Interviewer: What is the target?

Designer: A leucine-rich repeat domain-containing protein from Bacteroides, a family whose short repeats stack into an elongated, curved fold. The stretch modelled here may be just one domain of it.

Interviewer: These are the starting chains.

Target: MTGCKYQNCSGLTSIVIGNGIKRLPTYVFGGCTSLSSIIIPANVETIETKAFKDCSALKEIHVKNPLPPTVYDAFSTYSHVVLYVPIGSKEAYQNHSIWGKFSTIIEE

Starting binder, an 80-residue minibinder: SKIAYAMEVDGILVKLFVEKITDGDKTYYKIKILAEKDTKKVKELVKDLRKLNDKDLSEKEAKKAIKLFEKINKKVAKLQ

Predicted complex (target, then binder):
Amino acid sequence: MTGCKYQNCSGLTSIVIGNGIKRLPTYVFGGCTSLSSIIIPANVETIETKAFKDCSALKEIHVKNPLPPTVYDAFSTYSHVVLYVPIGSKEAYQNHSIWGKFSTIIEE
Amino acid sequence: SKIAYAMEVDGILVKLFVEKITDGDKTYYKIKILAEKDTKKVKELVKDLRKLNDKDLSEKEAKKAIKLFEKINKKVAKLQ
Repeated sequence: MTGCKYQNCSGLTSIVIGNGIKRLPTYVFGGCTSLSSIIIPANVETIETKAFKDCSALKEIHVKNPLPPTVYDAFSTYSHVVLYVPIGSKEAYQNHSIWGKFSTIIEE
Repeated sequence: SKIAYAMEVDGILVKLFVEKITDGDKTYYKIKILAEKDTKKVKELVKDLRKLNDKDLSEKEAKKAIKLFEKINKKVAKLQ
């Protein structure tokens, strides 16, 4: 009855993920075609399948957890996106089976 | 433009959408609260925000709604 899809996601230009969120559910930001940047706060531990599917304008992901979150098939592209990770965590992200697919990983 | 804010209440995702609307020379805001489930706790936490659903809001009113949403998130998250 509530829990409808977010049919207006294509118009979103900004998403502010609350610090208390531990899990990004399946498809939660799917189809956010106008989103160019996202901050994934430090308490996010899991990113479910297709959470960011078809976020075709995405250029930057700023992940704040020094330990790479568990991630499933959540992203549509890896080659045009800069992944920003916490200082000291770059190797862990590079060696991760999914996070390591991002072609550019930078500590910040 | 349209912005989404998200918080988690007992594992339930709750979103605030804030949309700036320009109609000719008029600018106003609309907000909407969407929750994965409307548990008793979720309903109580967001009831004041949901009262704004049918209103054309000023920029000040929209900013107050965003601050209220963030205050609720802070209370329920108990983040360090």

Where do they meet?

Designer: Mostly along one target strand, S14 to I17, and the loops around it: G11 to T13, G18 to R23, and P25, V28 and F29. Target Y6, in a helix, adds an aromatic patch. The binder lays its first strand beside the target's, with backbone hydrogen bonds from K2, A4 and A6. Its second and third strands supply K15, F17 and L34 near Y6 or L12. Everything we discuss, structures and binding outcomes alike, is computed from models of the complex, not measured.

Interviewer: Say we engineer I3L+E8Y into the binder. I3 sits against target S14, while E8 rests on I21 and its side chain hydrogen-bonds to the backbone of K22. Gain, loss, or no real change in predicted binding?

Designer: Loss, and a large one by prediction. Neither new side chain gets a reliable position in the model, so contacts can't explain it. Perhaps tyrosine's bulk, or the loss of negative charge near target K22 and R23, is the trouble, but the two swaps aren't separated. The starting design remains the working design.

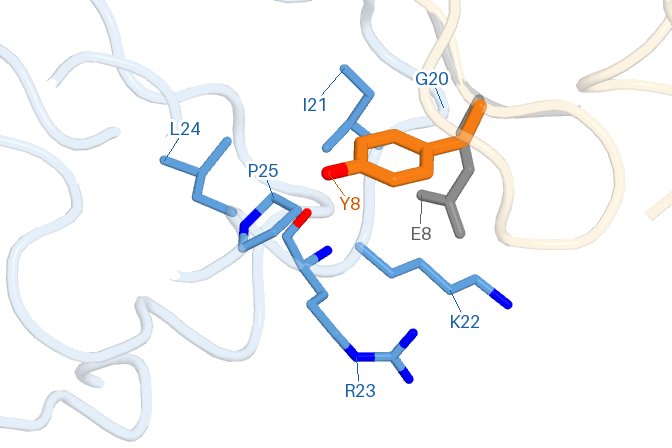
Close-up of the binder's E8Y, laid onto the earlier design's pose, with the old side chain gray, the new one orange, and target residues including I21 and K22 blue. Only one of the repeated predictions is pictured each time, with dashes for its possible hydrogen bonds; some don't hold up in repeat predictions, and the text doesn't count them.

Interviewer: Tighter or looser after Y5F+A77S? Y5 lies against target V16, and A77, on the second helix, has no steady contact.

Designer: Neither, really; predicted binding is about the same. F5 stays on V16, and S77 only grazes target G20. The ring seems to matter more than its hydroxyl here. The swaps aren't carried forward.

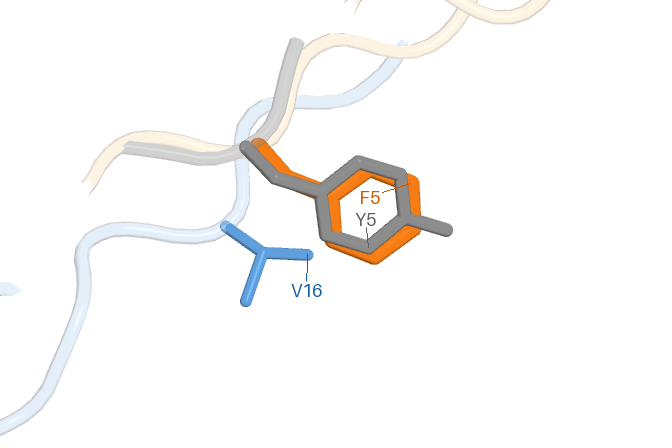
Close-up of the binder's Y5F beside target V16.

Interviewer: Would E8D+A77G make the binder better? E8 still has its I21 contact and its bond to K22's backbone.

Designer: Probably not; it looks unchanged in the prediction. D8 keeps I21 but loses the hydrogen bond to K22, and G77 touches nothing steadily. Aspartate is shorter but equally charged, so keeping the charge may be enough at this spot. The working design stays as it was.

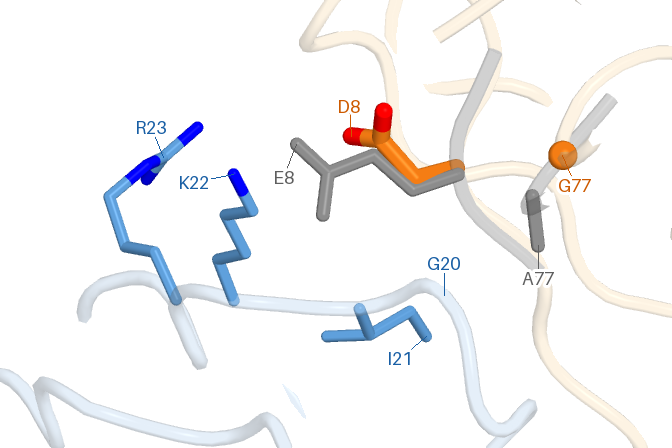
Close-up of the binder's E8D and A77G, with target residues G20 to R23.

Interviewer: Is I3M+N73E predicted to bind more strongly than the working design? I3 sits on target S14, and N73, on the second helix, just brushes G18 and N19.

Designer: Yes, the prediction is a clear gain. M3 stays on S14. E73 now rests on G18, and its side chain hydrogen-bonds to the backbone of N19 and G20. Elsewhere, K2 gains contact with target Y6 while L13 loses I21. Glutamate's longer, charged side chain plausibly helps, though I3M could share the credit. This mutant becomes the working design.

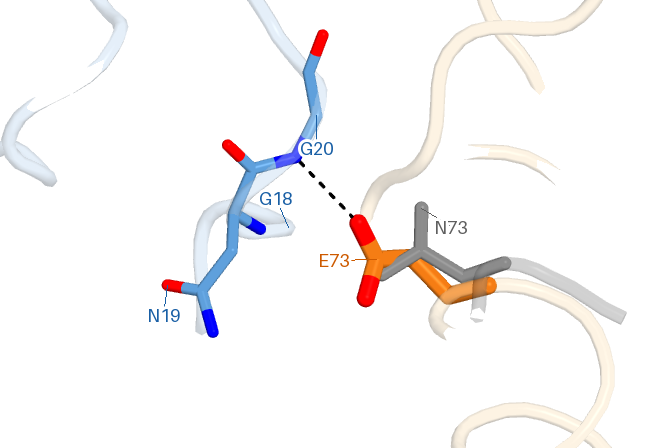
Close-up of the binder's N73E beside target G18, N19 and G20.

Interviewer: Evaluate K2L+A4V. What do those residues do now?

Designer: K2 touches target Y6 and L12, hydrogen-bonds to Y6, and pairs with T13 through its backbone. A4 sits on L12 and pairs with S14 and V16. With both swapped, predicted affinity decreases. L2 keeps L12 and the T13 pairing but loses Y6. V4 adds I15, L13 gains P25 and V28, and F17 lets go of L12. Leucine can't replace lysine's polar contact with Y6, which may contribute, but either swap could be at fault. The working design stands.

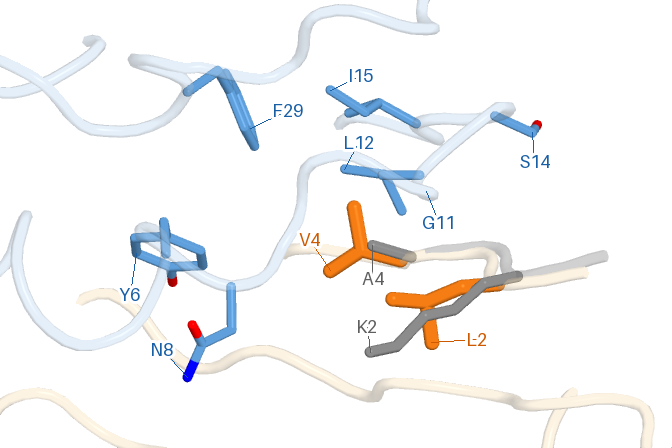
Close-up of the binder's K2L and A4V near target residues including Y6, L12 and I15.

Interviewer: What does K2W+Y5V do to predicted binding? K2 has those same Y6, L12 and T13 contacts, and Y5 rests on V16.

Designer: It weakens binding sharply, according to the model. Yet W2 reaches target K5, Y6, G11 and L12 and keeps its T13 pairing, V5 remains on V16, and L13 regains I21. So the contact picture doesn't account for the drop. Tryptophan does remove lysine's charge, and valine removes an aromatic ring; either might matter. We keep the working design.

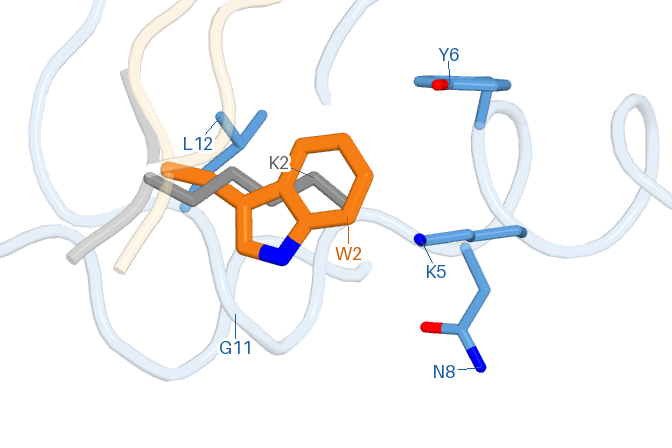
Close-up of the binder's K2W near target residues including K5, Y6 and L12.

Interviewer: Say we engineer A4H+A77P. A4 sits on target L12 between its backbone bonds to S14 and V16; A77 only grazes G20. Gain or loss?

Designer: Loss, predicted to be large. The model can't place either new residue dependably. Histidine is much bigger than alanine, and proline tends to disrupt helices, so both are suspects and neither is isolated. The mutant is dropped.

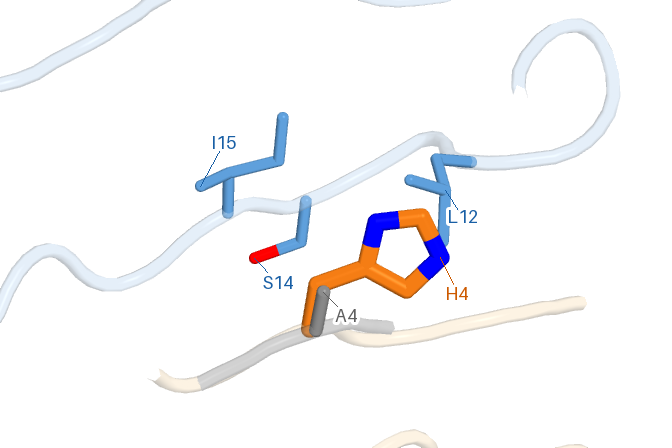
Close-up of the binder's A4H, laid onto the earlier design's pose, with target L12, S14 and I15.

Interviewer: Tighter or looser after A6W+K15R? A6 pairs with target V16 and G18 through its backbone, and K15 skims C4, K5 and V28.

Designer: Much looser, by prediction. W6 keeps the pairing and spreads over I15, I21, V28 and F29, while R15 merely skims Y6. But E8 loses both I21 and the K22 bond, and L34 loses Y6. Tryptophan's bulk may be disturbing its neighbors, so its own new contacts don't pay off. The working design is unchanged.

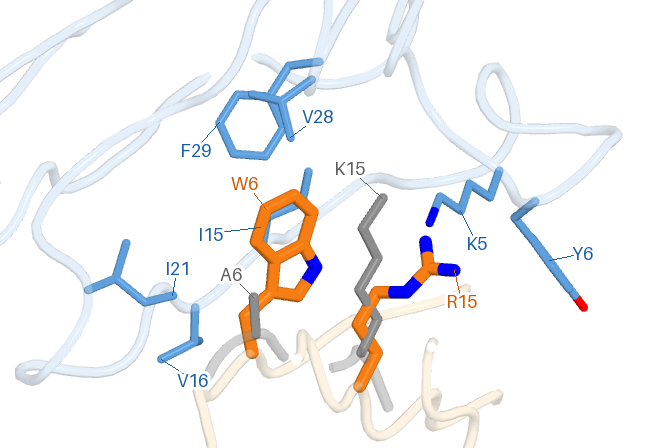
Close-up of the binder's A6W and K15R near target residues including Y6, I21, V28 and F29.

Interviewer: Would A4Y+E36P make the binder better? A4 keeps its L12 contact and strand pairing, and E36, in a loop, brushes target T2 and K5.

Designer: Probably not; it is predicted to be far worse. Again there is no dependable placement for the new residues. Tyrosine, like histidine, is a large replacement for alanine, which may be the problem at position 4, but the proline could equally be to blame. Nothing carries forward.

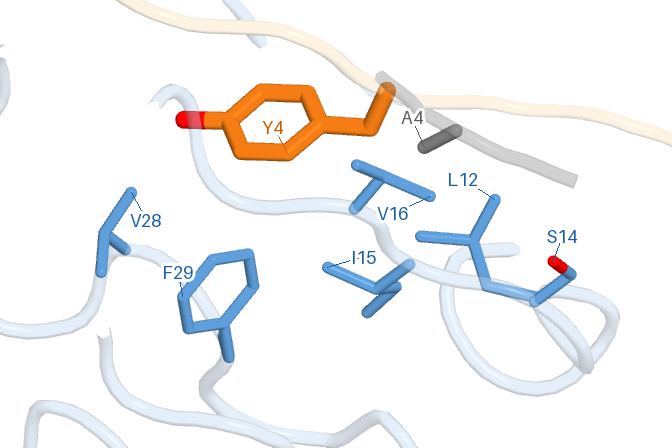
Close-up of the binder's A4Y near target residues including L12, S14 and I15.

Interviewer: Is Y5L+F17A predicted to bind more strongly? Y5 is on V16, and F17 covers target Y6 and L12.

Designer: No, binding weakens greatly in the prediction. L5 holds on to V16, but A17 has no steady target contact, and K2 and L34 both lose Y6. Trading a large aromatic for a methyl group likely leaves Y6 and L12 poorly covered, although Y5L may add to the damage. The working design holds.

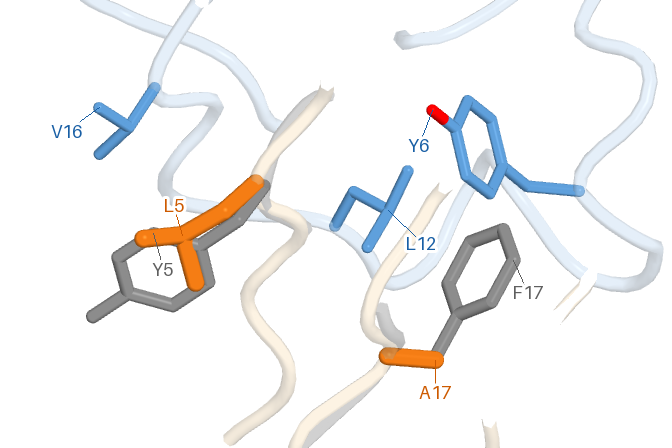
Close-up of the binder's Y5L and F17A beside target Y6, L12 and V16.

Interviewer: Evaluate M7Y+E36P. M7 grazes target I21, and E36 brushes T2 and K5.

Designer: Predicted affinity falls a long way. Y7 settles on G18 and L13 gains V28, but P36 touches nothing steadily, K2 loses Y6, and E73 loses its bond to G20's backbone. Proline also removes a negative charge near target K5, a possible factor. The pair leaves the blame unsettled, and the working design stays.

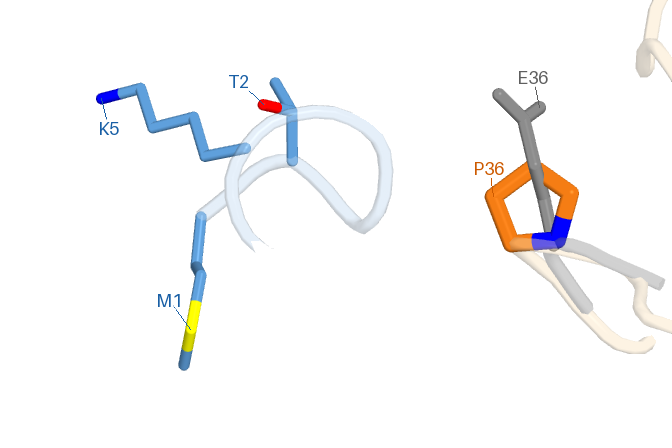
Close-up of the binder's E36P near target M1, T2 and K5.

Interviewer: What does Y5D+F17V do? The old residues are the ones on V16, and on Y6 and L12.

Designer: It weakens binding badly, the model suggests, and the new residues can't be placed with any certainty. Aspartate puts a charge where an aromatic ring faced greasy V16, and valine is smaller than phenylalanine. Either change could hurt. We discard the mutant.

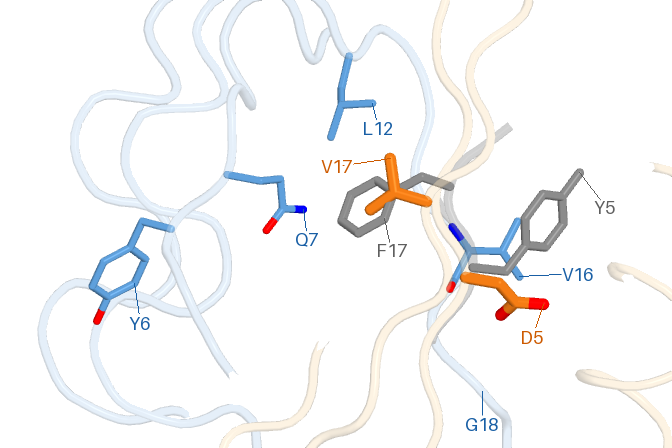
Close-up of the binder's Y5D and F17V near target residues including Y6, L12 and V16.

Interviewer: Say we engineer K32D+T39S. Neither K32, on the third strand, nor T39, in a loop, steadily touches the target. Gain, loss, or no change?

Designer: Gain, by prediction. Neither D32 nor S39 makes a steady contact either. L13 picks up target P25 and V28, but K2, F17 and L34 all lose Y6. Those mixed shifts don't explain the improvement. The mutant is the new working design.

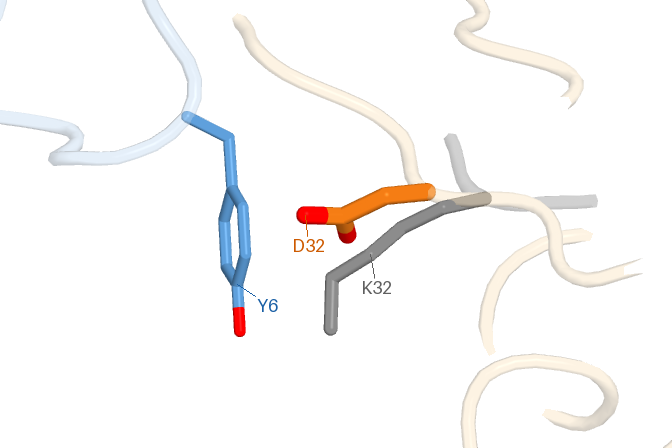
Close-up of the binder's K32D, with target Y6.

Interviewer: Tighter or looser after A4E+D32E? A4 is on target L12 with its S14 and V16 pairing, and D32 touches nothing steadily.

Designer: Looser, and the predicted drop is large. Neither glutamate gets a trustworthy position. At position 4, glutamate is both bulkier than alanine and charged, a poor match for greasy L12. That is the likelier cause, though not an isolated one. The working design remains.

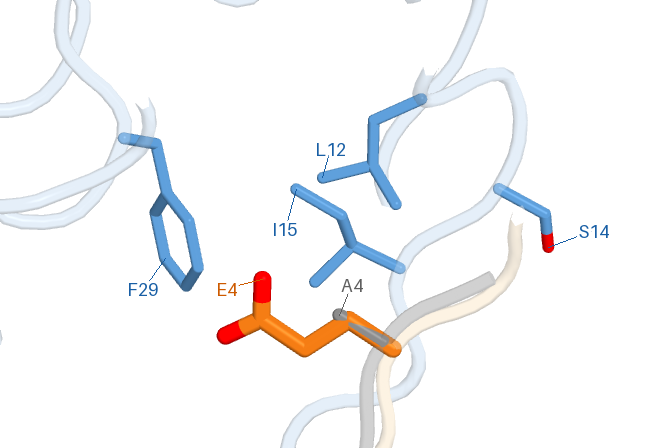
Close-up of the binder's A4E near target L12, S14, I15 and F29.

Interviewer: Would Y5F+E73N make it better? Y5 rests on V16; E73 sits on G18 and bonds to the backbone of N19 and G20.

Designer: Probably not; it is predicted to be worse. F5 stays on V16, but N73 only grazes G18, N19 and G20, without the hydrogen bonds. Y5F looked neutral in its earlier pairing, so suspicion falls on the shorter, uncharged asparagine. We keep E73.

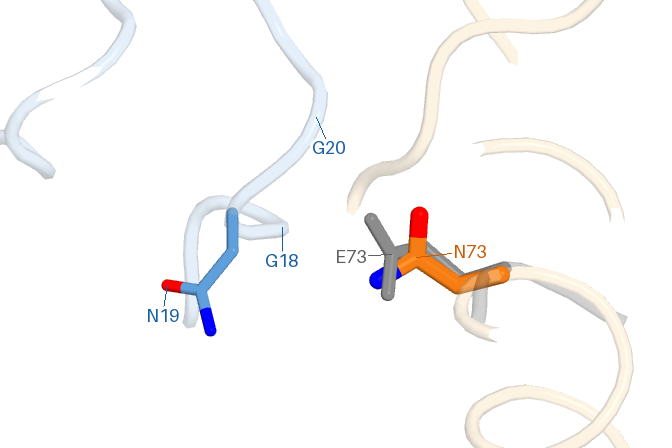
Close-up of the binder's E73N beside target G18, N19 and G20.

Interviewer: Is K15I+D32K predicted to bind more strongly than the working design? K15's side chain now hydrogen-bonds to the backbone of target V28, and D32 is still without a steady contact.

Designer: Yes, the model predicts a clear improvement. I15 gives up that bond and rests on Y6 instead; K32, the original residue restored, has no steady contact. A greasy side chain plausibly suits Y6's aromatic ring, but D32K may contribute. Both swaps enter the working design.

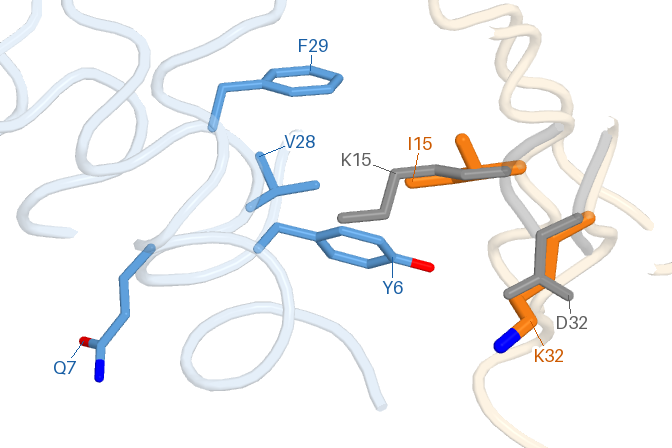
Close-up of the binder's K15I and D32K near target residues including Y6 and V28.

Interviewer: Evaluate S1G+E73D. S1 grazes target T13, and E73 has its G18 contact and its bonds to N19 and G20.

Designer: Predicted affinity decreases. G1 still grazes T13, but D73 only skims G18, N19 and G20. Aspartate keeps the charge on a shorter side chain, so reach probably matters, though S1G isn't ruled out. The mutant is set aside.

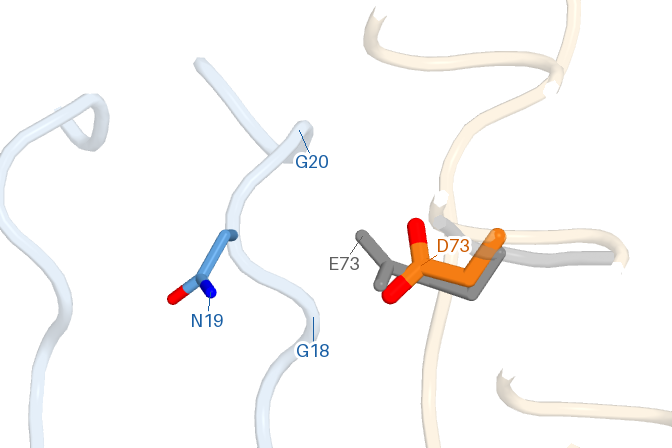
Close-up of the binder's E73D beside target G18, N19 and G20.

Interviewer: So which design is best overall?

Designer: The one carrying I3M+K15I+T39S+N73E relative to the start, with K32 back to its original identity. It is predicted to bind far better than the starting design, and its modelled interface is confident.

Final binder: SKMAYAMEVDGILVILFVEKITDGDKTYYKIKILAEKDSKKVKELVKDLRKLNDKDLSEKEAKKAIKLFEKIEKKVAKLQ

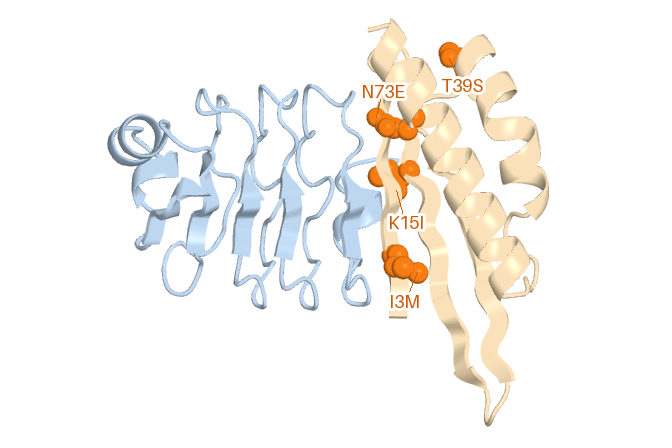
The whole final complex, with the target pale blue, the binder pale orange, and the side chains that differ from the start shown as orange spheres.

Interviewer: What does this target want from a binder?

Designer: The predictions favor a first strand that pairs with the target's exposed strand, using small residues at 4 and 6. Histidine, tyrosine and glutamate at 4, and tryptophan at 6, all came with large predicted losses; even valine at 4 appeared in a mutant predicted to be weaker. Each had a partner swap, so the pattern is suggestive rather than proven.

At 2, lysine is favored over leucine or tryptophan. At 5, keep an aromatic ring on V16: phenylalanine passes for tyrosine in one pairing, while valine, leucine and aspartate appear only in mutants predicted to be much weaker. At 8, an acidic residue looks sensible, and aspartate seems tolerated.

Around target Y6 and L12, the predictions favor greasy side chains: phenylalanine at 17, isoleucine at 15, and leucine at 34, which was never swapped. Alanine or valine at 17 is best avoided. At 73, glutamate is the choice, long enough to bond with the loop backbone at N19 and G20; asparagine and aspartate both lose that.

Be wary of proline at 36 or 77, and of judging a swap by how much surface it covers, since both tryptophans gained contacts in mutants predicted to be much weaker. Methionine at 3 and serine at 39 came along with predicted improvements, but their own share is unknown. Position 32 offers no clear rule: the change to aspartate and the change back each arrived in a mutant predicted to be better.